The target is phosphohistidine phosphatase from Actinomycetota.

Target sequence: MPTLILARHAKAEAPAPGLNDSDRALELIGRKASTRLGQVIAEAGLSPDLALVSPSVRTQQTWKLMSAALPDCDTRFEEELYETHVAGLLEVLNGAGDAETVVVVGHEPTSSAAAAHLAGPGSDKTALQRVAHGLPTGTAAVLEFDCPWSEITSRCGRLTAVLSGRDVEE

Starting nanobody, numbered sequentially along its chain: QGQLVESGGGLVQPGGSLRLSCADAGDVDDMNIMAWYRQAPGKERELVARITFFGYPYYADFVKGRFTISRDNAKSTLYLQMNSLKPEDTAMYYCARIDILRGSKEYWGQGTRVTVSA

Folding the sequences together gives this model.
């Protein structure tokens, strides 16, 4: 049964004049949160076998650090994930093939919007409320499906958890 | 961290090819971003190509598919394969390790000269 982990990149440097947005790198606290998020995912018993990563520097850094605590998996860079909406993210997911557990490392507002869009009956009420407020940096929504990736659509999943690599006071 | 050392430059005819190398390009586990820059006489340095620690490339618009950046993590070596060279590609080519957070350059090599002339 497919499992989806929708992760927002960890805390990155603020935009600056002359700096391309795609080149913004993680802050130190964001690097620590990325490592911890990978550990939290592993402790939850989740083992991605496919990673779909936005090609920006901050999303690549987030995945690199998360992956240290996870089994090796196939990593694909999807240009669509950089600036997309829910429908575009679903198109990427529809191509996930035979993967069992997919992690997407992407951006707001699309990550939380996609989690809310896919969440159907049986979703955890606390997780739904957290997603409705948006995902903080270094935070992931977990969804489970009873259908193949090619059939993923509105309300067909079950939002089960929100996992975070951030400190609790954040 | 070692000195970045470029090699592979030279004189070529228009339409020719060169492969530049940069030794000591750094470890992917250090999340270094590596780049090639160039500087023609009387012009400012400009980015040619950049590659992440996952091997994901970016190219300046003027490259137009003619150049390919790559890295060999086992040899800690950065490459730039330059095909279909034009006279306007004549420049000093520099390897750089980039700290994007501060916008500063950590290290630059001394450069390797590429001259494209009939």
């Amino acid at each position: 049964m497919p499992t989806l982990i929708l992760a927002r990149h960890a805390k990155a440097e603020a935009p600056a004049p002359g700096l391309n947005d795609s080149d913004r790198a993680l802050e130190l606290i964001g690097r620590k949160a990325s490592t911890r998020l990978g550990q939290v995912i592993a402790e939850a018993g989740l083992s991605p076998d496919l990673a779909l990563v936005s090609p920006s520097v901050r999303t690549q850094q987030t995945w690199k650090l998360m992956s240290a605590a996870l089994p090796d998996c196939d990593t694909r860079f999807e240009e669509e994930l950089y600036e997309t909406h829910v429908a575009g993210l679903l198109e990427v997911l529809n191509g996930a093939g035979d993967a069992e557990t997919v992690v997407v490392v992407g951006h707001e507002p699309t990550s939380s919007a996609a989690a809310a869009h896919l969440a159907g009956p049986g979703s955890d009420k606390t997780a739904l409320q957290r997603v409705a407020h948006g995902l903080p940096t270094g935070t992931a929504a977990v969804l489970e499906f009873d259908c193949p990736w090619s059939e993923i659509t509105s309300r067909c999943g079950r939002l089960t958890a929100v996992l975070s690599g951030r400190d609790v006071e954040e | 961290q070692g000195q970045l050392v470029e090699s592979g430059g030279g004189l070529v005819q228009p339409g020719g090819s060169l492969r530049l190398s940069c030794a000591d390009a750094g470890d992917v586990d250090d999340m270094n971003i590596m780049a090639w820059y160039r500087q023609a006489p009387g012009k400012e340095r400009e980015l040619v190509a950049r590659i992440t620690f996952f091997g994901y490339p970016y190219y300046a618009d003027f490259v137009k598919g003619r150049f390919t950046i790559s890295r060999d993590n086992a040899k800690s070596t950065l490459y730039l394969q330059m095909n279909s060279l034009k006279p306007e590609d004549t420049a000093m080519y520099y390897c750089a390790r980039i700290d994007i957070l501060r916008g500063s350059k950590e290290y630059w090599g001394q450069g390797t000269r590429v001259t494209v002339s009939a």

All structures and outcomes here come from computation, not from experimental measurement.

## Trial 1: T52M

T52M, in CDR2, is predicted to impair binding. A short hydroxyl-bearing side chain becomes a long, nonpolar one. Neither the starting design nor this variant is placed reliably on the target, so contacts cannot explain the loss.

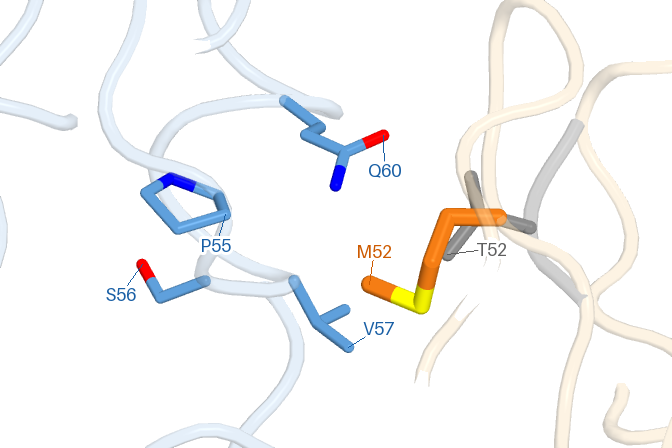
T52M with target Pro55, Ser56, Val57 and Gln60, showing the old side chain in gray, the new in orange and target residues in blue. Only one of the repeated predictions is pictured each time, with dashes for its possible hydrogen bonds; the text counts only contacts that most of the models share.

## Trial 2: R50Y/F54Y/L101W

With R50Y/F54Y/L101W, predicted affinity falls. CDR2 loses a positive charge and gains hydroxyls, while CDR3 acquires a bulky indole. The pose stays uncertain, and the effects cannot be separated.

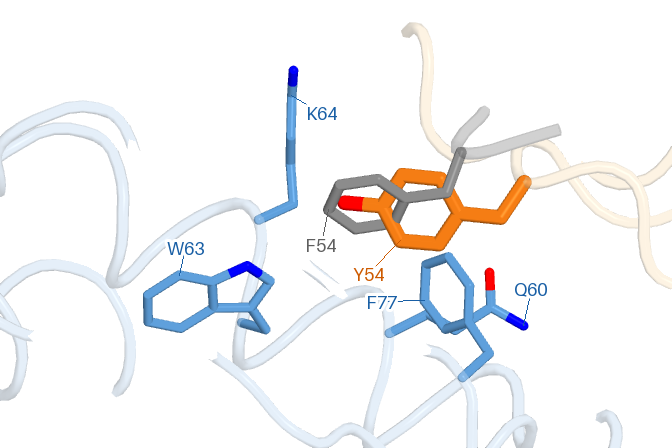
F54Y with target Gln60, Trp63, Lys64 and Phe77.

## Trial 3: V28E

V28E sends computed binding down. It puts a negative charge at a small hydrophobic position in CDR1, but there is no dependable pose to show why that matters.

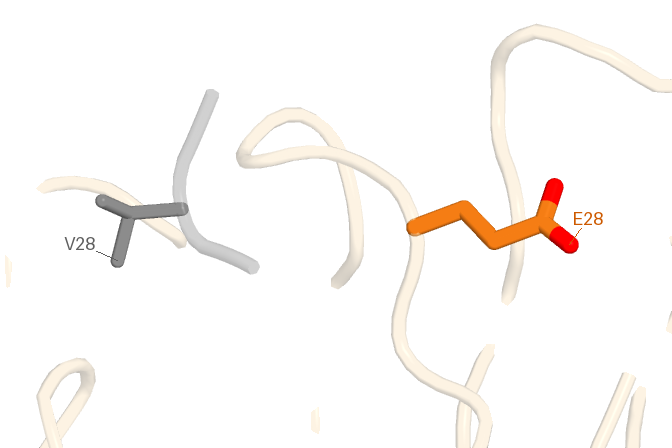
V28E, with the old binder overlaid on the new pose and no target residue close enough to draw.

## Trial 4: M31F/F54D/I100T/E106I

The M31F/F54D/I100T/E106I variant is predicted to bind worse. CDR1 gains a ring, CDR2 trades one for an acid, and CDR3 gains a hydroxyl and loses a charge. Its placement is unresolved, and no single replacement can be blamed.

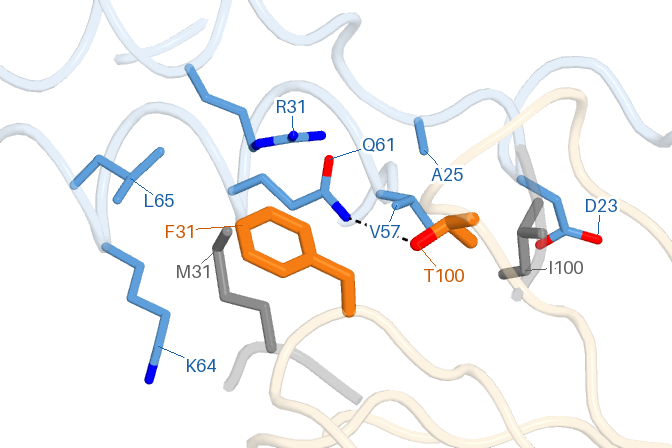
I100T and M31F with target residues including Ala25, Arg31, Gln61 and Leu65.

## Trial 5: D29R/M31L/R50P

D29R/M31L/R50P makes predicted affinity fall. CDR1 undergoes a charge reversal and gains a branched side chain, while proline replaces a CDR2 arginine. Proline might strain the backbone, though no trustworthy contacts are available to judge the cause.

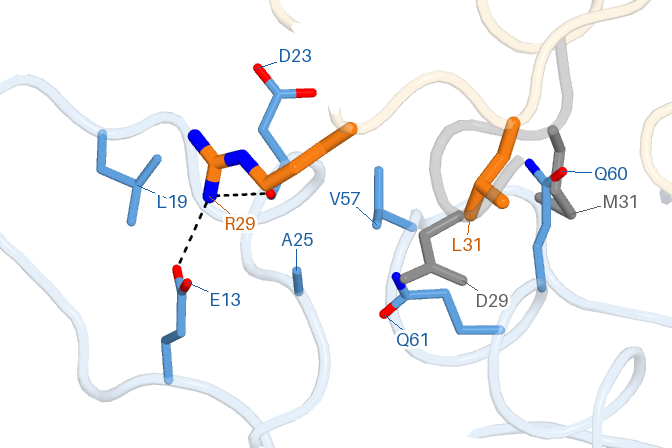
M31L and D29R, overlaid on the new pose, with target residues including Glu13, Asp23 and Gln61.

## Trial 6: L101Y

L101Y leaves computed binding about the same. A phenol in place of this CDR3 leucine does not settle the pose, and the replacement is not kept.

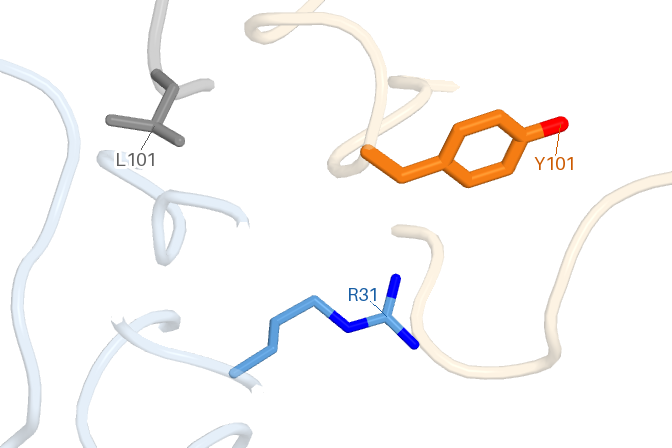
L101Y, overlaid on the new pose, with target Arg31.

## Trial 7: F54Y/Y56S/I100V/L101D

Together, F54Y/Y56S/I100V/L101D are predicted to impair binding. They reduce nonpolar surface across CDR2 and CDR3 and add an acid. Less surface to bury is one possible cause, but the binder's position remains unclear.

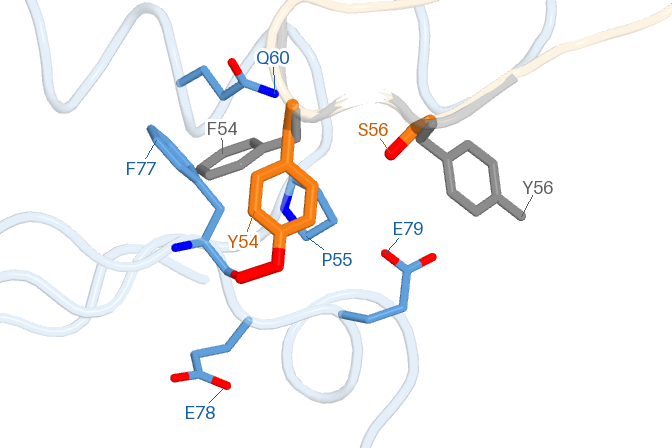
F54Y and Y56S, overlaid on the new pose, with target residues including Pro55, Phe77 and Glu79.

## Trial 8: T52I/Y56Q/L101I

After T52I/Y56Q/L101I, computed binding goes down. CDR2 loses hydroxyls and a ring, and a CDR3 side chain changes its branching. No reliable interface accounts for the result, and the start is still the best design so far.

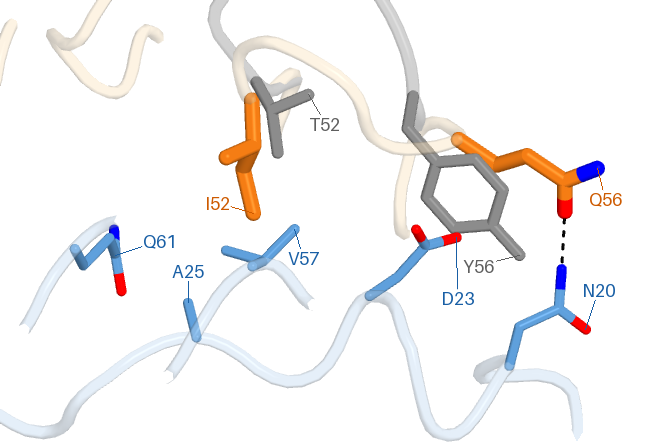
Y56Q and T52I, overlaid on the new pose, with target residues including Asp23, Val57 and Gln61.

## Trial 9: S104R

With S104R, predicted affinity rises sharply, and the replacement is carried forward. The serine design has no settled pose, whereas Arg104 in CDR3 forms a salt bridge with target Glu13 and a hydrogen bond to the backbone of target Asp23. Arginine's reach and positive charge probably anchor the loop at this acidic patch.

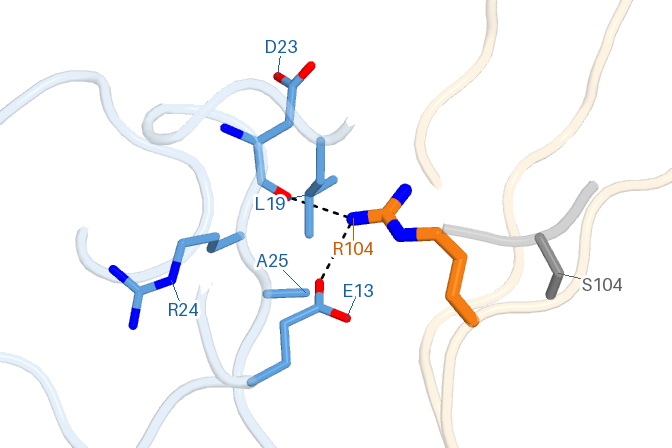
S104R, overlaid on the new pose, with target residues including Glu13, Leu19 and Asp23.

## Trial 10: T52E/F53L/I100Y

T52E/F53L/I100Y is predicted to bind far worse than the best design so far. Beforehand, binder Thr52 hydrogen-bonds to target Gln60, binder Phe53 rests against target Gln60, Gln61 and Lys64, and binder Ile100 meets target Ala25 and Gln61. Afterward, the pose is no longer dependable. Changing size or charge at these positions plausibly spoils the fit, though each one's share is unknown.

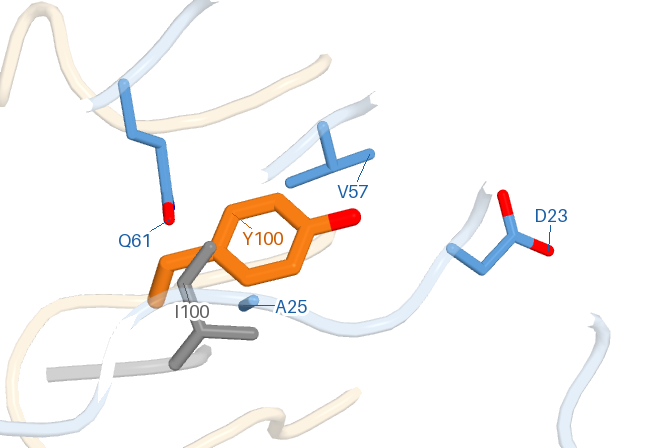
I100Y with target Asp23, Ala25, Val57 and Gln61.

## Trial 11: F54M/Y58K/I98Y

F54M/Y58K/I98Y is predicted to improve binding greatly, and all three replacements are kept. In CDR2, Met54 lies against target Gln60, Trp63, Lys64 and Phe77, just as phenylalanine does. Binder Lys58 grazes target Ser22 where tyrosine has no lasting contact, and CDR3 position 98 has no consistent partner either way. Binder Tyr56 also gains contact with target Glu79. These modest differences do not identify the source of the gain.

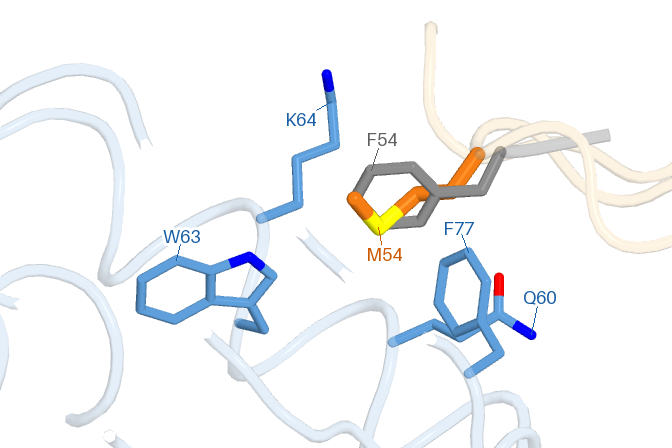
F54M with target Gln60, Trp63, Lys64 and Phe77.

## Trial 12: M54F

The reversal M54F makes predicted affinity fall steeply, so methionine stays. Contacts do not explain this: phenylalanine meets the same target residues, and binder Met31, Ile33 and Lys58 even gain interactions. The trial does isolate a preference for Met54 in this background, perhaps because a flexible chain fits beside target Trp63 and Phe77 more easily than a rigid ring.

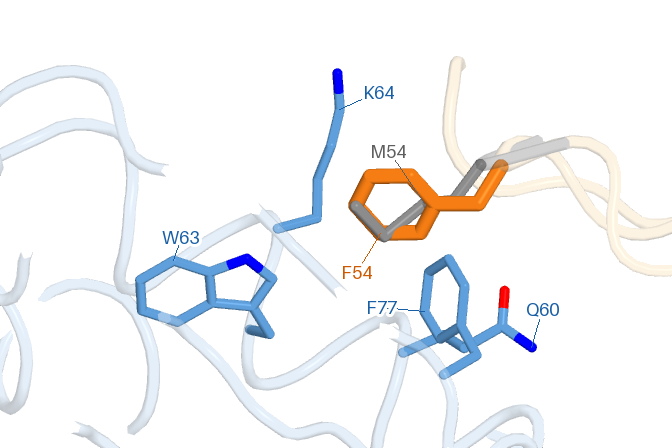
M54F with target Gln60, Trp63, Lys64 and Phe77.

## Trial 13: L101F

With L101F, predicted affinity is essentially unchanged. The CDR3 leucine lies against target Arg31, and phenylalanine also reaches target Leu28. The extra contact brings no evident benefit, so leucine remains.

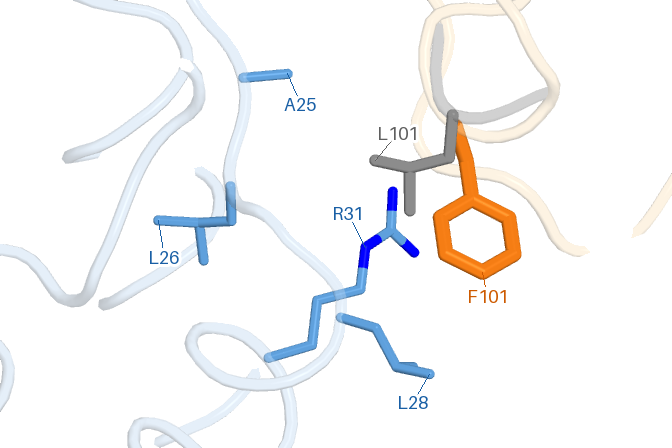
L101F with target Ala25, Leu26, Leu28 and Arg31.

## Trial 14: I100T

I100T sends computed binding up and joins the best design so far. Isoleucine at this CDR3 position only brushes target Ala25, Val57 and Gln61. Threonine sits against target Ala25 and hydrogen-bonds to target Arg31 and Gln61, with its backbone also bonding to that arginine. The backbone of binder Met31 gains a hydrogen bond to target Gln61.

A small hydroxyl-bearing residue seems to suit these polar neighbours. The same replacement appears in trial 4, where its companions or the absence of binder Arg104 may mask the benefit.

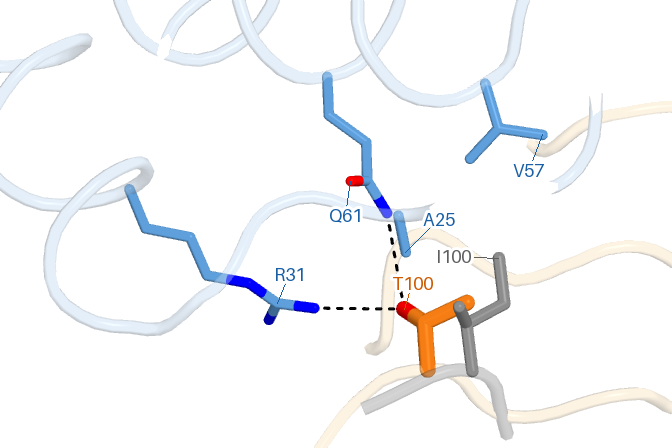
I100T with target Ala25, Arg31, Val57 and Gln61.

## Trial 15: V28T/D29K/R102G/K105R

The V28T/D29K/R102G/K105R variant is predicted to bind better and is carried forward. None of the four original side chains holds a steady contact. Now the backbones of CDR1 Lys29 and Asp30 hydrogen-bond to target Arg31, CDR3 Gly102 skims target Leu28, and binder Ile33 meets target Asp23. Binder Thr28 and Arg105 still lack regular partners. The pattern suggests better seating of the loops, but no replacement can be credited alone.

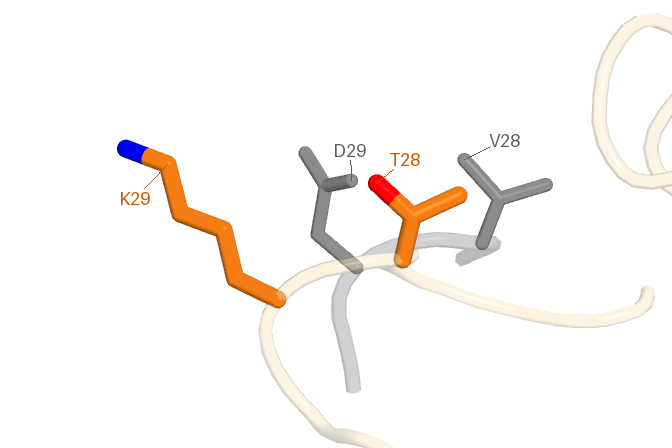
D29K and V28T, with no target residue close enough to draw.

## Trial 16: M31Y

M31Y is predicted to impair binding severely and is dropped. In CDR1, Met31 nestles against target Arg31, Gln61, Lys64 and Leu65, and its backbone hydrogen-bonds to that glutamine. Tyrosine retains only target Arg31 and Leu65. The backbone bonds from binder Lys29 and Asp30 vanish, as does the contact between binder Ile33 and target Asp23, although binder Met54 regains target Trp63 and Lys64. The bulkier ring probably displaces CDR1.

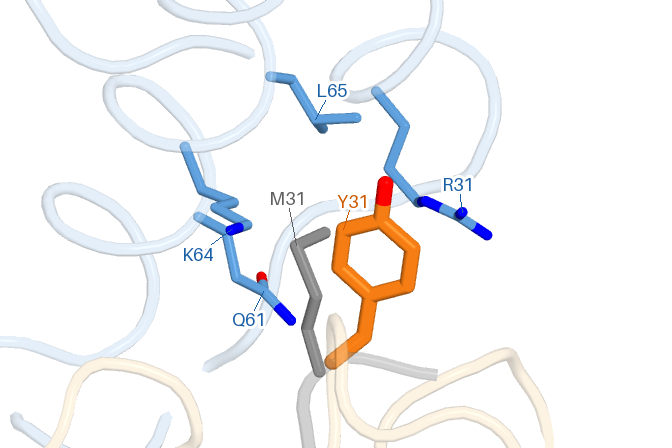
M31Y with target Arg31, Gln61, Lys64 and Leu65.

## The final design

The overall best carries V28T/D29K/F54M/Y58K/I98Y/I100T/R102G/S104R/K105R. It is predicted to bind far better than the start, with a confidently modelled interface.

Final sequence: QGQLVESGGGLVQPGGSLRLSCADAGDTKDMNIMAWYRQAPGKERELVARITFMGYPKYADFVKGRFTISRDNAKSTLYLQMNSLKPEDTAMYYCARYDTLGGRREYWGQGTRVTVSA

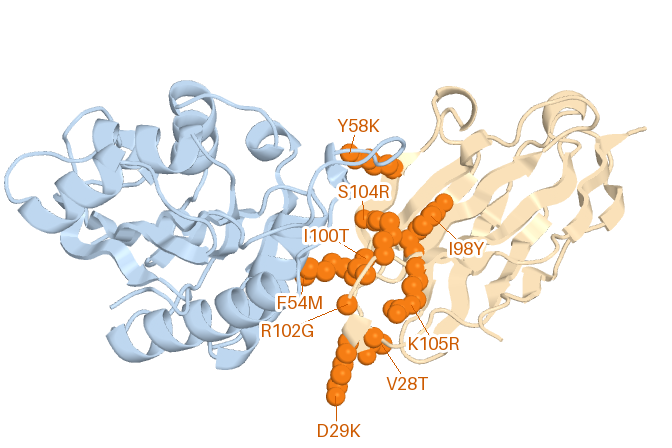
The whole final complex, with the target in pale blue, the binder in pale orange and side chains that differ from the start as orange spheres.

## What the predictions favor

Single replacements support four binder positions. The predictions favor a long, positive arginine at 104 for target Glu13 and the Asp23 backbone, and a small, polar threonine at 100 for target Arg31 and Gln61. They favor flexible methionines at 31, against target Arg31, Gln61, Lys64 and Leu65, and at 54, against target Gln60 and Phe77.

Other modelled contacts are less directly tested. Binder Arg50 forms a salt bridge with target Asp23, beside which binder Ile33 supplies nonpolar packing. Binder Thr52 and Phe53 offer a hydroxyl and a ring to the target helix around Gln60. Binder Tyr56 covers target Pro55 and Phe77 while hydrogen-bonding to target Glu79, and the CDR1 backbone engages target Arg31.

The predictions argue against tyrosine at binder position 31, phenylalanine at 54 and the combination T52E/F53L/I100Y. At binder position 101, leucine suffices, since neither phenylalanine nor tyrosine adds to computed binding.